A binder for this site on the SD-repeat containing protein B domain-containing protein, from the FCB group, had to satisfy two kinds of chemistry at once. Exposed aromatic rings, with charged groups around them, offered a surface to bury, while a neighboring glycine-rich stretch offered backbone groups in need of hydrogen-bond partners.

Target sequence: MNSGPSFGGTASIDGGVSVDASPWPGLAGWCVELSGPVSATAVTDASGAYLFFGLPAGTYTVCETVQPGWHQTFPTSGPTCATGFGWTTTLLEGRGNSYIDFWNLTP

Starting minibinder, 74 residues: GKYEEPKEISIIVKVPKEYAKEAYIAFVELAERIDKILLKIPGLYYYIRVQNYPDDPDYVLIKLEVTYALELEQ

Co-folded model of the target and the binder:
Amino acid sequence: MNSGPSFGGTASIDGGVSVDASPWPGLAGWCVELSGPVSATAVTDASGAYLFFGLPAGTYTVCETVQPGWHQTFPTSGPTCATGFGWTTTLLEGRGNSYIDFWNLTP
Amino acid sequence: GKYEEPKEISIIVKVPKEYAKEAYIAFVELAERIDKILLKIPGLYYYIRVQNYPDDPDYVLIKLEVTYALELEQ
């Protein structure tokens, strides 16, 4: 699941979905949704990482889908997603924004 | 390729773990300000990471790493 489509651009967004407790272990199998000049969905890998590559420059919103039994604890503000908050980020050509992260807890 | 090994510049702070989220957000804001200043430099990648502080579990390190590859040949 790591060869998602290229959208004819040169920018990228990546990050992780993690447990909000040291050492921030990754959560595999979580959906991350991108919207903006293009739209896409990624699923986190075994380390909790996701990647959107080949993106045109522009402003994007990134959301996670919080799984049943979990609640999002980070980000604590930002655009409202279907489950929790997300991130707005602006990409320039040739840029990689590798800090769009989501932290979560389960009781 | 014709590049040297990518160069990495890091800014690292040690903070009490209860401030990790605030420090992370501050580093995102810093990265976005830096990126606006560096408009003409291609190939910039910005990473922000949270790690345990090895000597004291009540602290974390928040790292902003900027990785780039510049064309150095004339």

All structures and outcomes described here were computed, and none rests on a measured affinity.

In the starting model, the binder's first helix lay across the target's Phe74, Trp87, Tyr99 and Trp103. Its second strand paired with the target backbone from Gly94 to Ser98, and the loop between helix and strand met the target's Arg95. Each round edited the baseline, the best design up to that point.

Round 1 combined K21H and E32L, and the calculation strongly disfavored it. No reliable bound arrangement emerged. The binder's helical Lys21 had formed a salt bridge with the target's Asp20, hydrogen-bonded to the Thr73 backbone and rested against Phe74 and Trp103, whereas Glu32 had only grazed the target. Histidine, shorter and mostly uncharged, was the likelier culprit.

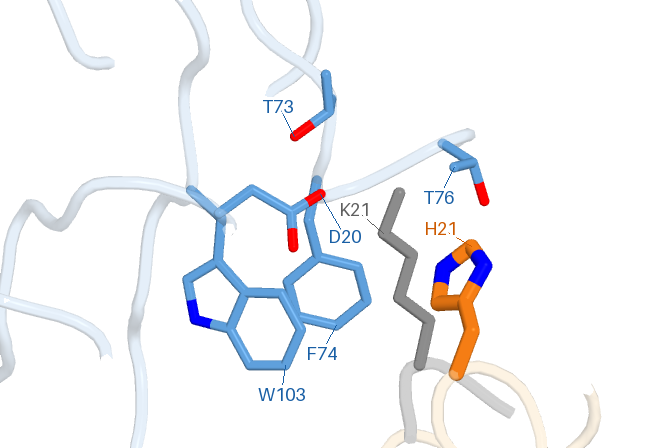
K21H, laid onto the earlier pose, near target Asp20, Thr73, Phe74 and Trp103, with the old side chain gray, the new one orange and target residues blue. These views use one predicted model apiece and draw its polar contacts as dashes; a bond that most other predictions lack is treated as absent in the text.

In round 2, K21V, D35Y and I48V were expected to hurt badly, again leaving no credible pose. The binder lost the charges that had paired Lys21 with the target's Asp20 and Asp35 with its Arg95, and shortened a strand side chain lying on target Tyr99. Any of these could have mattered.

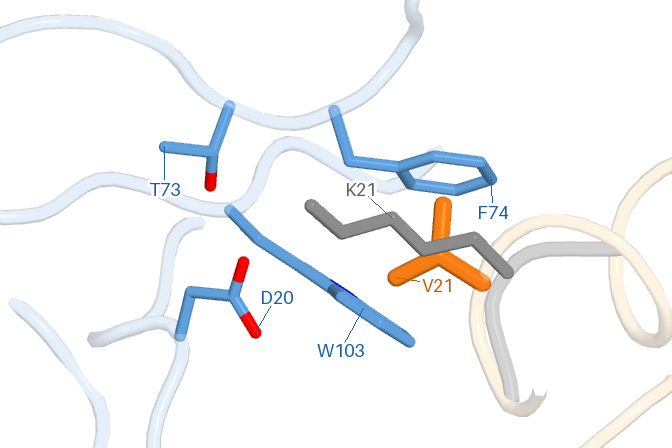
K21V, laid onto the earlier pose, with target Asp20, Thr73, Phe74 and Trp103.

With I25L and A31I in round 3, the modelled interface improved, and both entered the baseline. On the helix, Leu25 kept isoleucine's contacts with the target's Phe74 and Trp87, while Ile31 settled against target Tyr99, which alanine had scarcely reached. The binder's Tyr46 also gained contact with target Arg95. Fuller burial of the tyrosine was a plausible cause, though the edits were not separated.

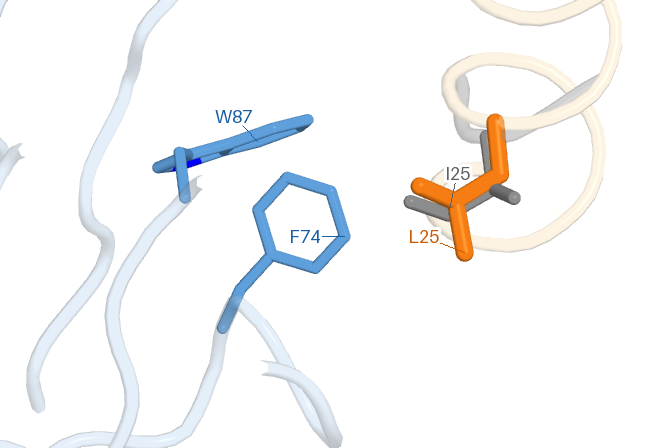
I25L beside target Phe74 and Trp87.

Round 4 brought Y24H and L44S, and the modelled interface deteriorated. The binder's His24 preserved tyrosine's hydrogen bonds to the target's Asp101 and Tyr99 backbone, but no longer leaned on Asp101 or Trp103. Ser44 kept its strand pairing, yet the binder's Leu38 and Ile41 lost their backbone bonds to target Arg95. The hydrogen bonds at position 24 were evidently not enough to offset these changes.

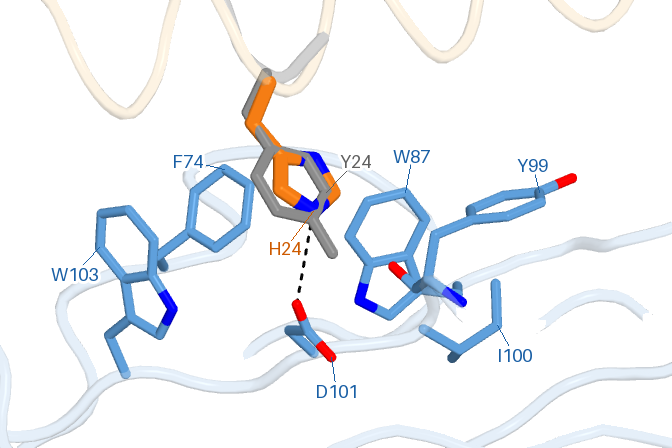
Y24H among target Phe74, Trp87, Tyr99, Asp101 and Trp103.

L38N, V50A and V60I, in round 5, were heavily disfavored. The model found no dependable placement. The binder's Val50 and Val60, on separate strands, had both touched the target's Trp24, with Val50 also reaching Trp103, so the edits may have spoiled that nonpolar fit. Leu38 had bonded to target Arg95 through its backbone, which leaves the effect of its replacement unclear.

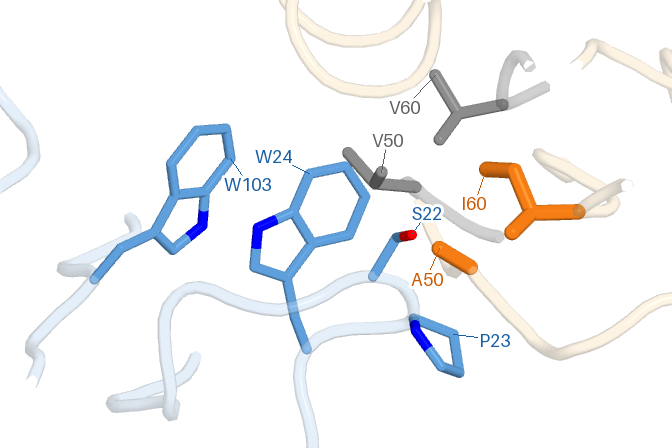
V50A and V60I near target Ser22, Pro23, Trp24 and Trp103.

Round 6 paired Y45F with I48L and was expected to hurt. Both strand residues kept their target partners, Gly96 and Tyr99 respectively, and Leu48 even added a backbone bond to Ser98. The binder's Tyr46 slipped off target Arg95, but the contacts offered no clear explanation.

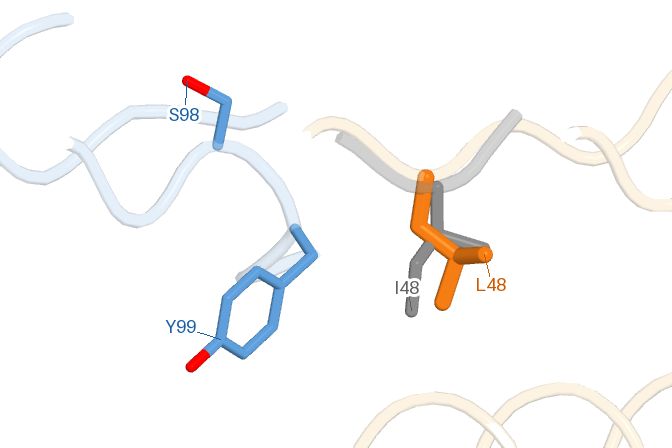
I48L beside target Ser98 and Tyr99.

The calculation went strongly against Y24L and N52P in round 7. No convincing complex formed. Leucine lacked both the broad ring that the binder's Tyr24 had set among the target's aromatics and its hydrogen-bonding hydroxyl, while proline removed the side chain that had bonded to target Ser22. The extent of its contacts made the tyrosine the more probable loss.

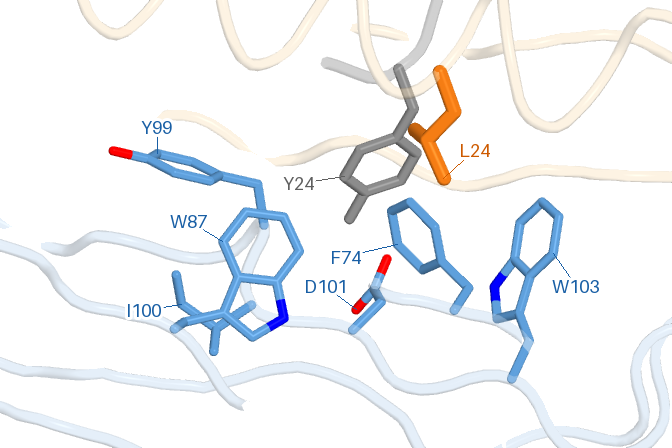
Y24L among target Phe74, Trp87, Tyr99, Asp101 and Trp103.

Y24W and Y45H, in round 8, were favored by the calculation and carried forward. The binder's Trp24 lay against the target's Phe74, Tyr99, Asp101 and Trp103 and still bonded to the Tyr99 backbone, although it gave up the Trp87 contact and the Asp101 hydrogen bond. His45 stayed on target Gly96. Elsewhere, the binder's Leu44 lost its bond to target Gly94, and Tyr46 left Arg95. The indole may have fitted the aromatic patch well, but the contacts alone did not account for the gain.

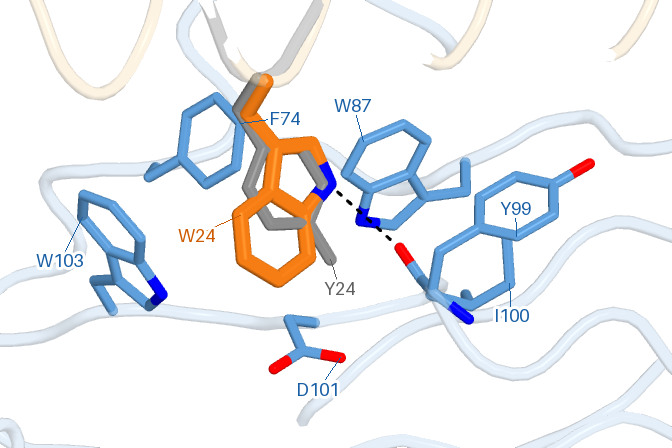
Y24W among target Phe74, Trp87, Tyr99, Asp101 and Trp103.

In round 9, Y46L and V50P made the modelled interface deteriorate sharply. The binder shifted: Leu46 bonded to the target's Arg95 in place of Gly96 and Ser98, and Pro50 sat on Tyr99, away from valine's partners Trp24 and Trp103. The strand appeared to have lost its register.

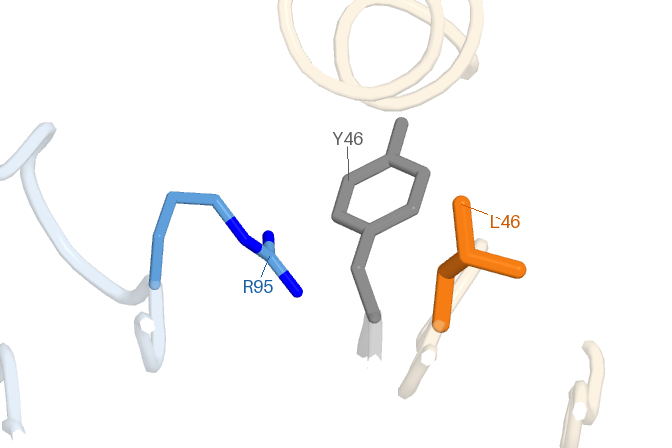
Y46L near target Arg95, with the old binder laid onto the new pose.

Round 10, with P42A, G43L and N52P, was expected to hurt considerably. The binder's Ala42 lost proline's faint touch on target Arg95, and Leu43 rested on that arginine instead of bonding to Gly94. Pro52 traded the bond to target Ser22 for contact with Trp24 and Trp103. Changes at both ends of the strand may have displaced it.

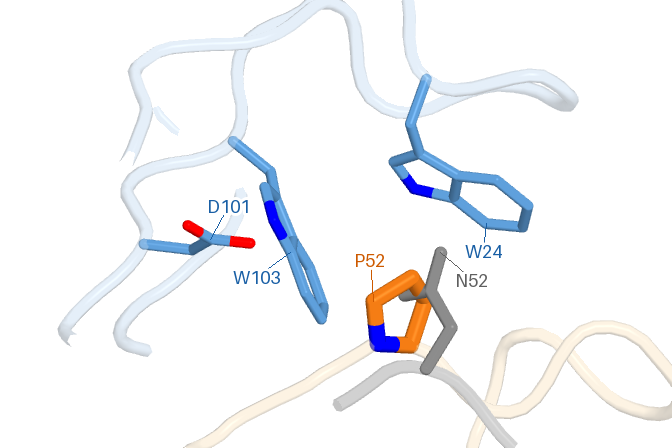
N52P near target Trp24, Asp101 and Trp103, with the old binder laid onto the new pose.

G43L, Y47E and V50P were expected to help in round 11, and that design became the baseline. Leu43 merely brushed the target's Gly94, but the binder's Leu44 regained its backbone bond there, Ile48 added one to target Ser98, and His45 reached Ser98 too. Glu47 stayed on that serine, and Pro50 kept valine's place on target Trp24 and Trp103. Better strand pairing probably contributed. Neither G43L nor V50P was therefore harmful in every setting.

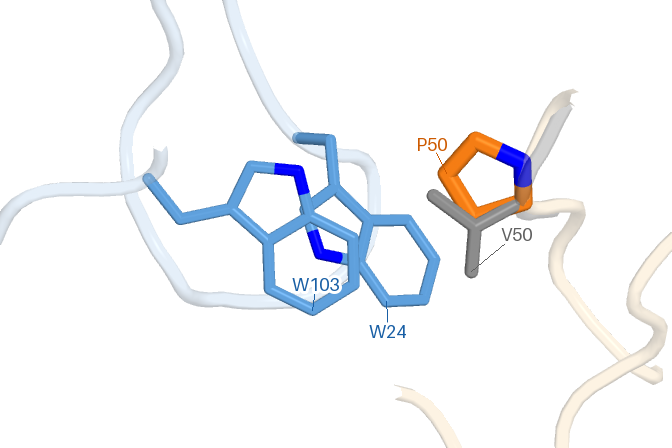
V50P against target Trp24 and Trp103.

Round 12 joined P42A to Y46L and was markedly disfavored. Leu46 retained tyrosine's backbone bonds and its contact with target Tyr99, and Ala42 remained peripheral. However, the binder's Ile31 left Tyr99, Leu38 released target Arg95, and Leu44 released Gly94. The loop proline or the tyrosine ring may have been holding these neighbors in position.

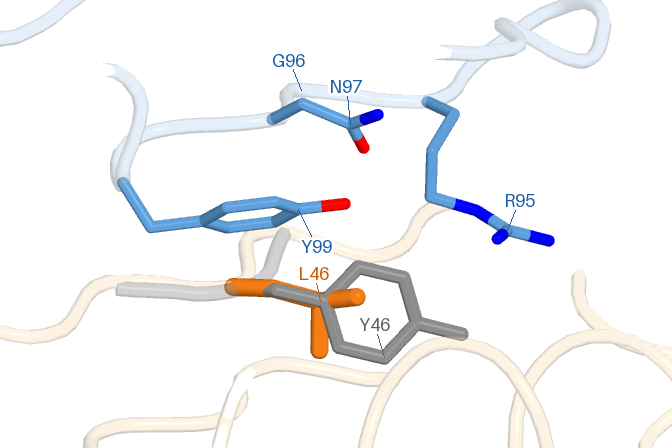
Y46L with target Arg95, Gly96, Asn97 and Tyr99.

The modelled interface also deteriorated greatly in round 13, under W24F, K40P and Y46L. The binder's Phe24 kept tryptophan's nonpolar contacts but could not bond to the target's Tyr99 backbone. Leu46 kept its contacts, and position 40 still had no lasting partner, yet the binder's Leu38 and Ile41 both let go of target Arg95. Y46L had now accompanied a weakened hold on that arginine in several backgrounds.

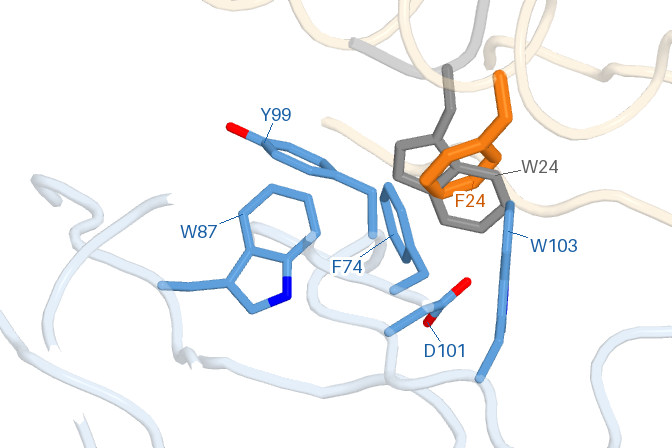
W24F among target Phe74, Trp87, Tyr99, Asp101 and Trp103.

K21F, Y46I and P50L were disfavored in round 14. The binder's Phe21 still covered target Phe74 and Trp103, but forfeited the Asp20 salt bridge and the Thr73 hydrogen bond. Ile46 and Leu50 kept their predecessors' partners. The missing amine was a reasonable suspect, as was the missing ring at position 46.

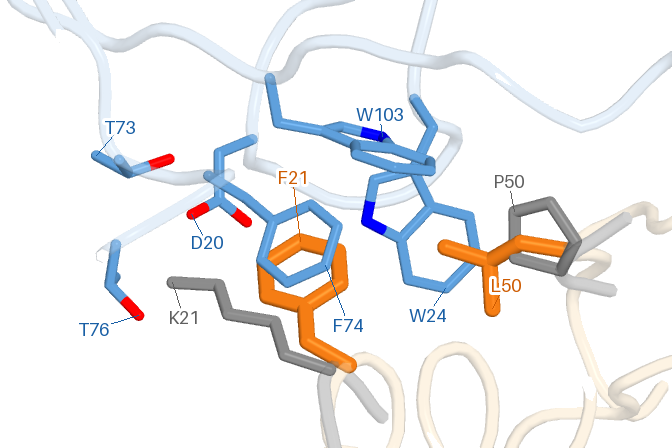
K21F and P50L with target Asp20, Trp24, Thr73, Phe74 and Trp103.

In round 15, L44P and I48V were expected to do substantial harm. Pro44 lost leucine's backbone bonds to the target's Gly94 and Gly96 and its contact with Arg95. Val48 still touched target Tyr99 but no longer bonded to Ser98. Proline has no amide hydrogen to donate, which likely disrupted the pairing.

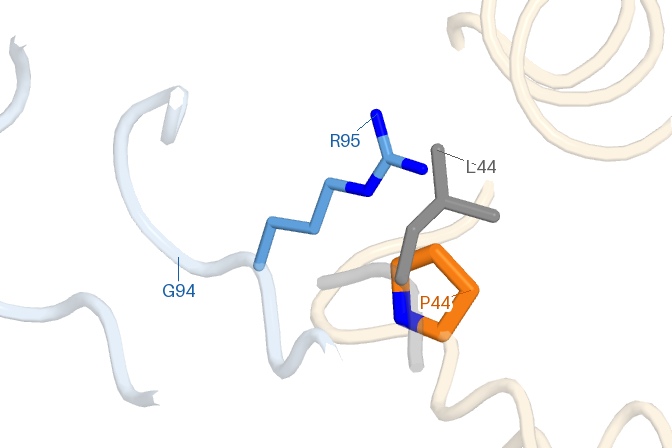
L44P near target Gly94 and Arg95.

W24F and L39P, in round 16, left the prediction essentially unchanged, so the baseline stayed. The binder's Phe24 lost the bond to the target's Tyr99 backbone but picked up Trp87, while loop position 39 remained marginal. That bond thus seemed dispensable, which pointed toward K40P or Y46L as the trouble in round 13.

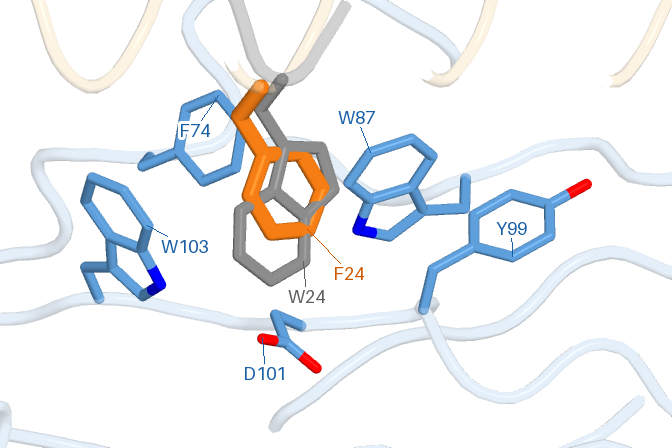
W24F with target Phe74, Trp87, Tyr99, Asp101 and Trp103.

Round 17 tried K21L and D35S, which the calculation disfavored severely. No trustworthy pose remained. As in round 2, the helix had lost its salt bridges to both Asp20 and Arg95 of the target, suggesting that these charges helped to locate it.

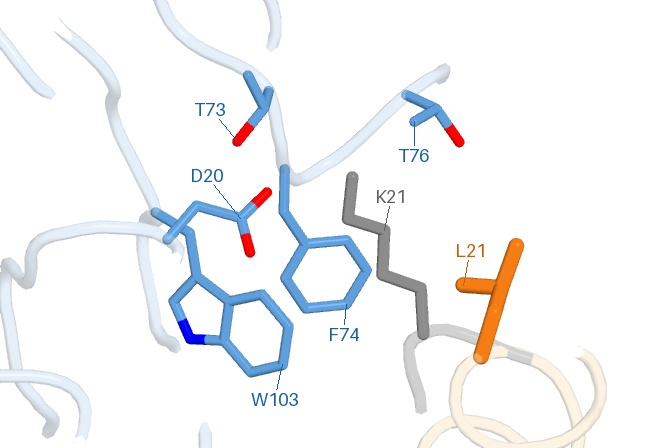
K21L, laid onto the earlier pose, near target Asp20, Thr73, Phe74 and Trp103.

W24Y, L39P and N52P in round 18 were expected neither to help nor to hurt, and were not kept. The binder's Tyr24 recovered the contact with target Trp87 and the hydrogen bond to Asp101. Pro39 stayed at the margin, and Pro52 lost the bond to target Ser22 while remaining on Pro23. Tyrosine seemed about as suitable as tryptophan here, and the serine bond appeared optional.

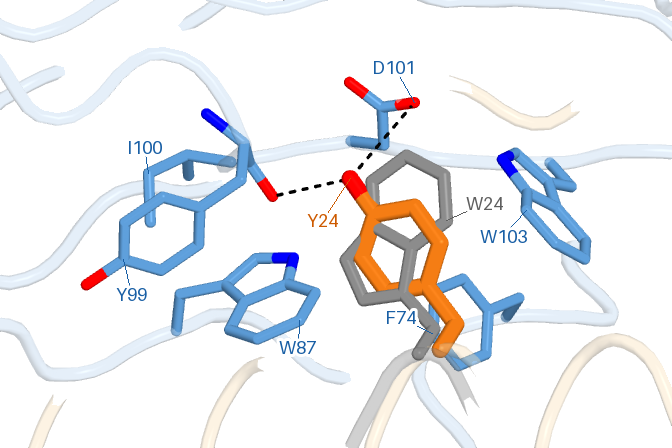
W24Y among target Phe74, Trp87, Tyr99, Asp101 and Trp103.

The best design overall came from round 11 and carried Y24W, I25L, A31I, G43L, Y45H, Y47E and V50P. Its interface was predicted with confidence and was strongly favored over the starting one.

Final sequence: GKYEEPKEISIIVKVPKEYAKEAWLAFVELIERIDKILLKIPLLHYEIRPQNYPDDPDYVLIKLEVTYALELEQ

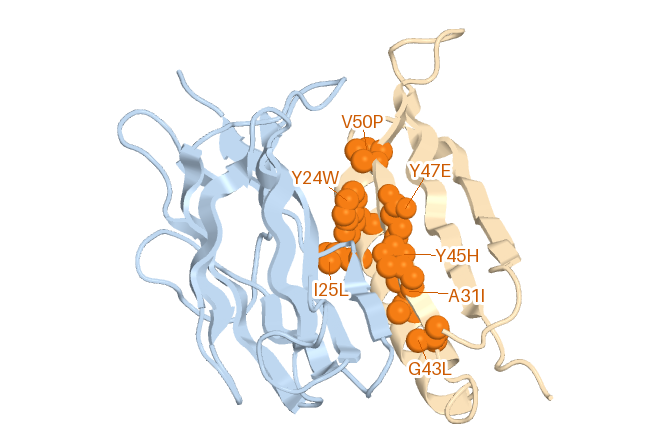
The final complex, with the target pale blue, the binder pale orange and side chains that differ from the start as orange spheres.

Because edits always came in groups, the preferences at single positions remained inferences. On the binder's helix, the predictions favored tryptophan, tyrosine or phenylalanine at 24, with aliphatic side chains at 25, 28 and 31 covering the target's Phe74, Trp87 and Tyr99. They favored Lys21 opposite target Asp20 and Asp35 opposite target Arg95, with the binder's loop backbone also holding that arginine. Along the strand, they favored backbone pairing from positions 44, 46 and 48 to the target's Gly94, Gly96 and Ser98, with Tyr46 and Ile48 on target Tyr99 and compact nonpolar residues at 50 and 60 against target Trp24. The calculation disfavored designs that replaced Lys21 or Pro42, put histidine or leucine at 24, made position 46 aliphatic, or placed proline at 44, where the target's backbone needed a partner.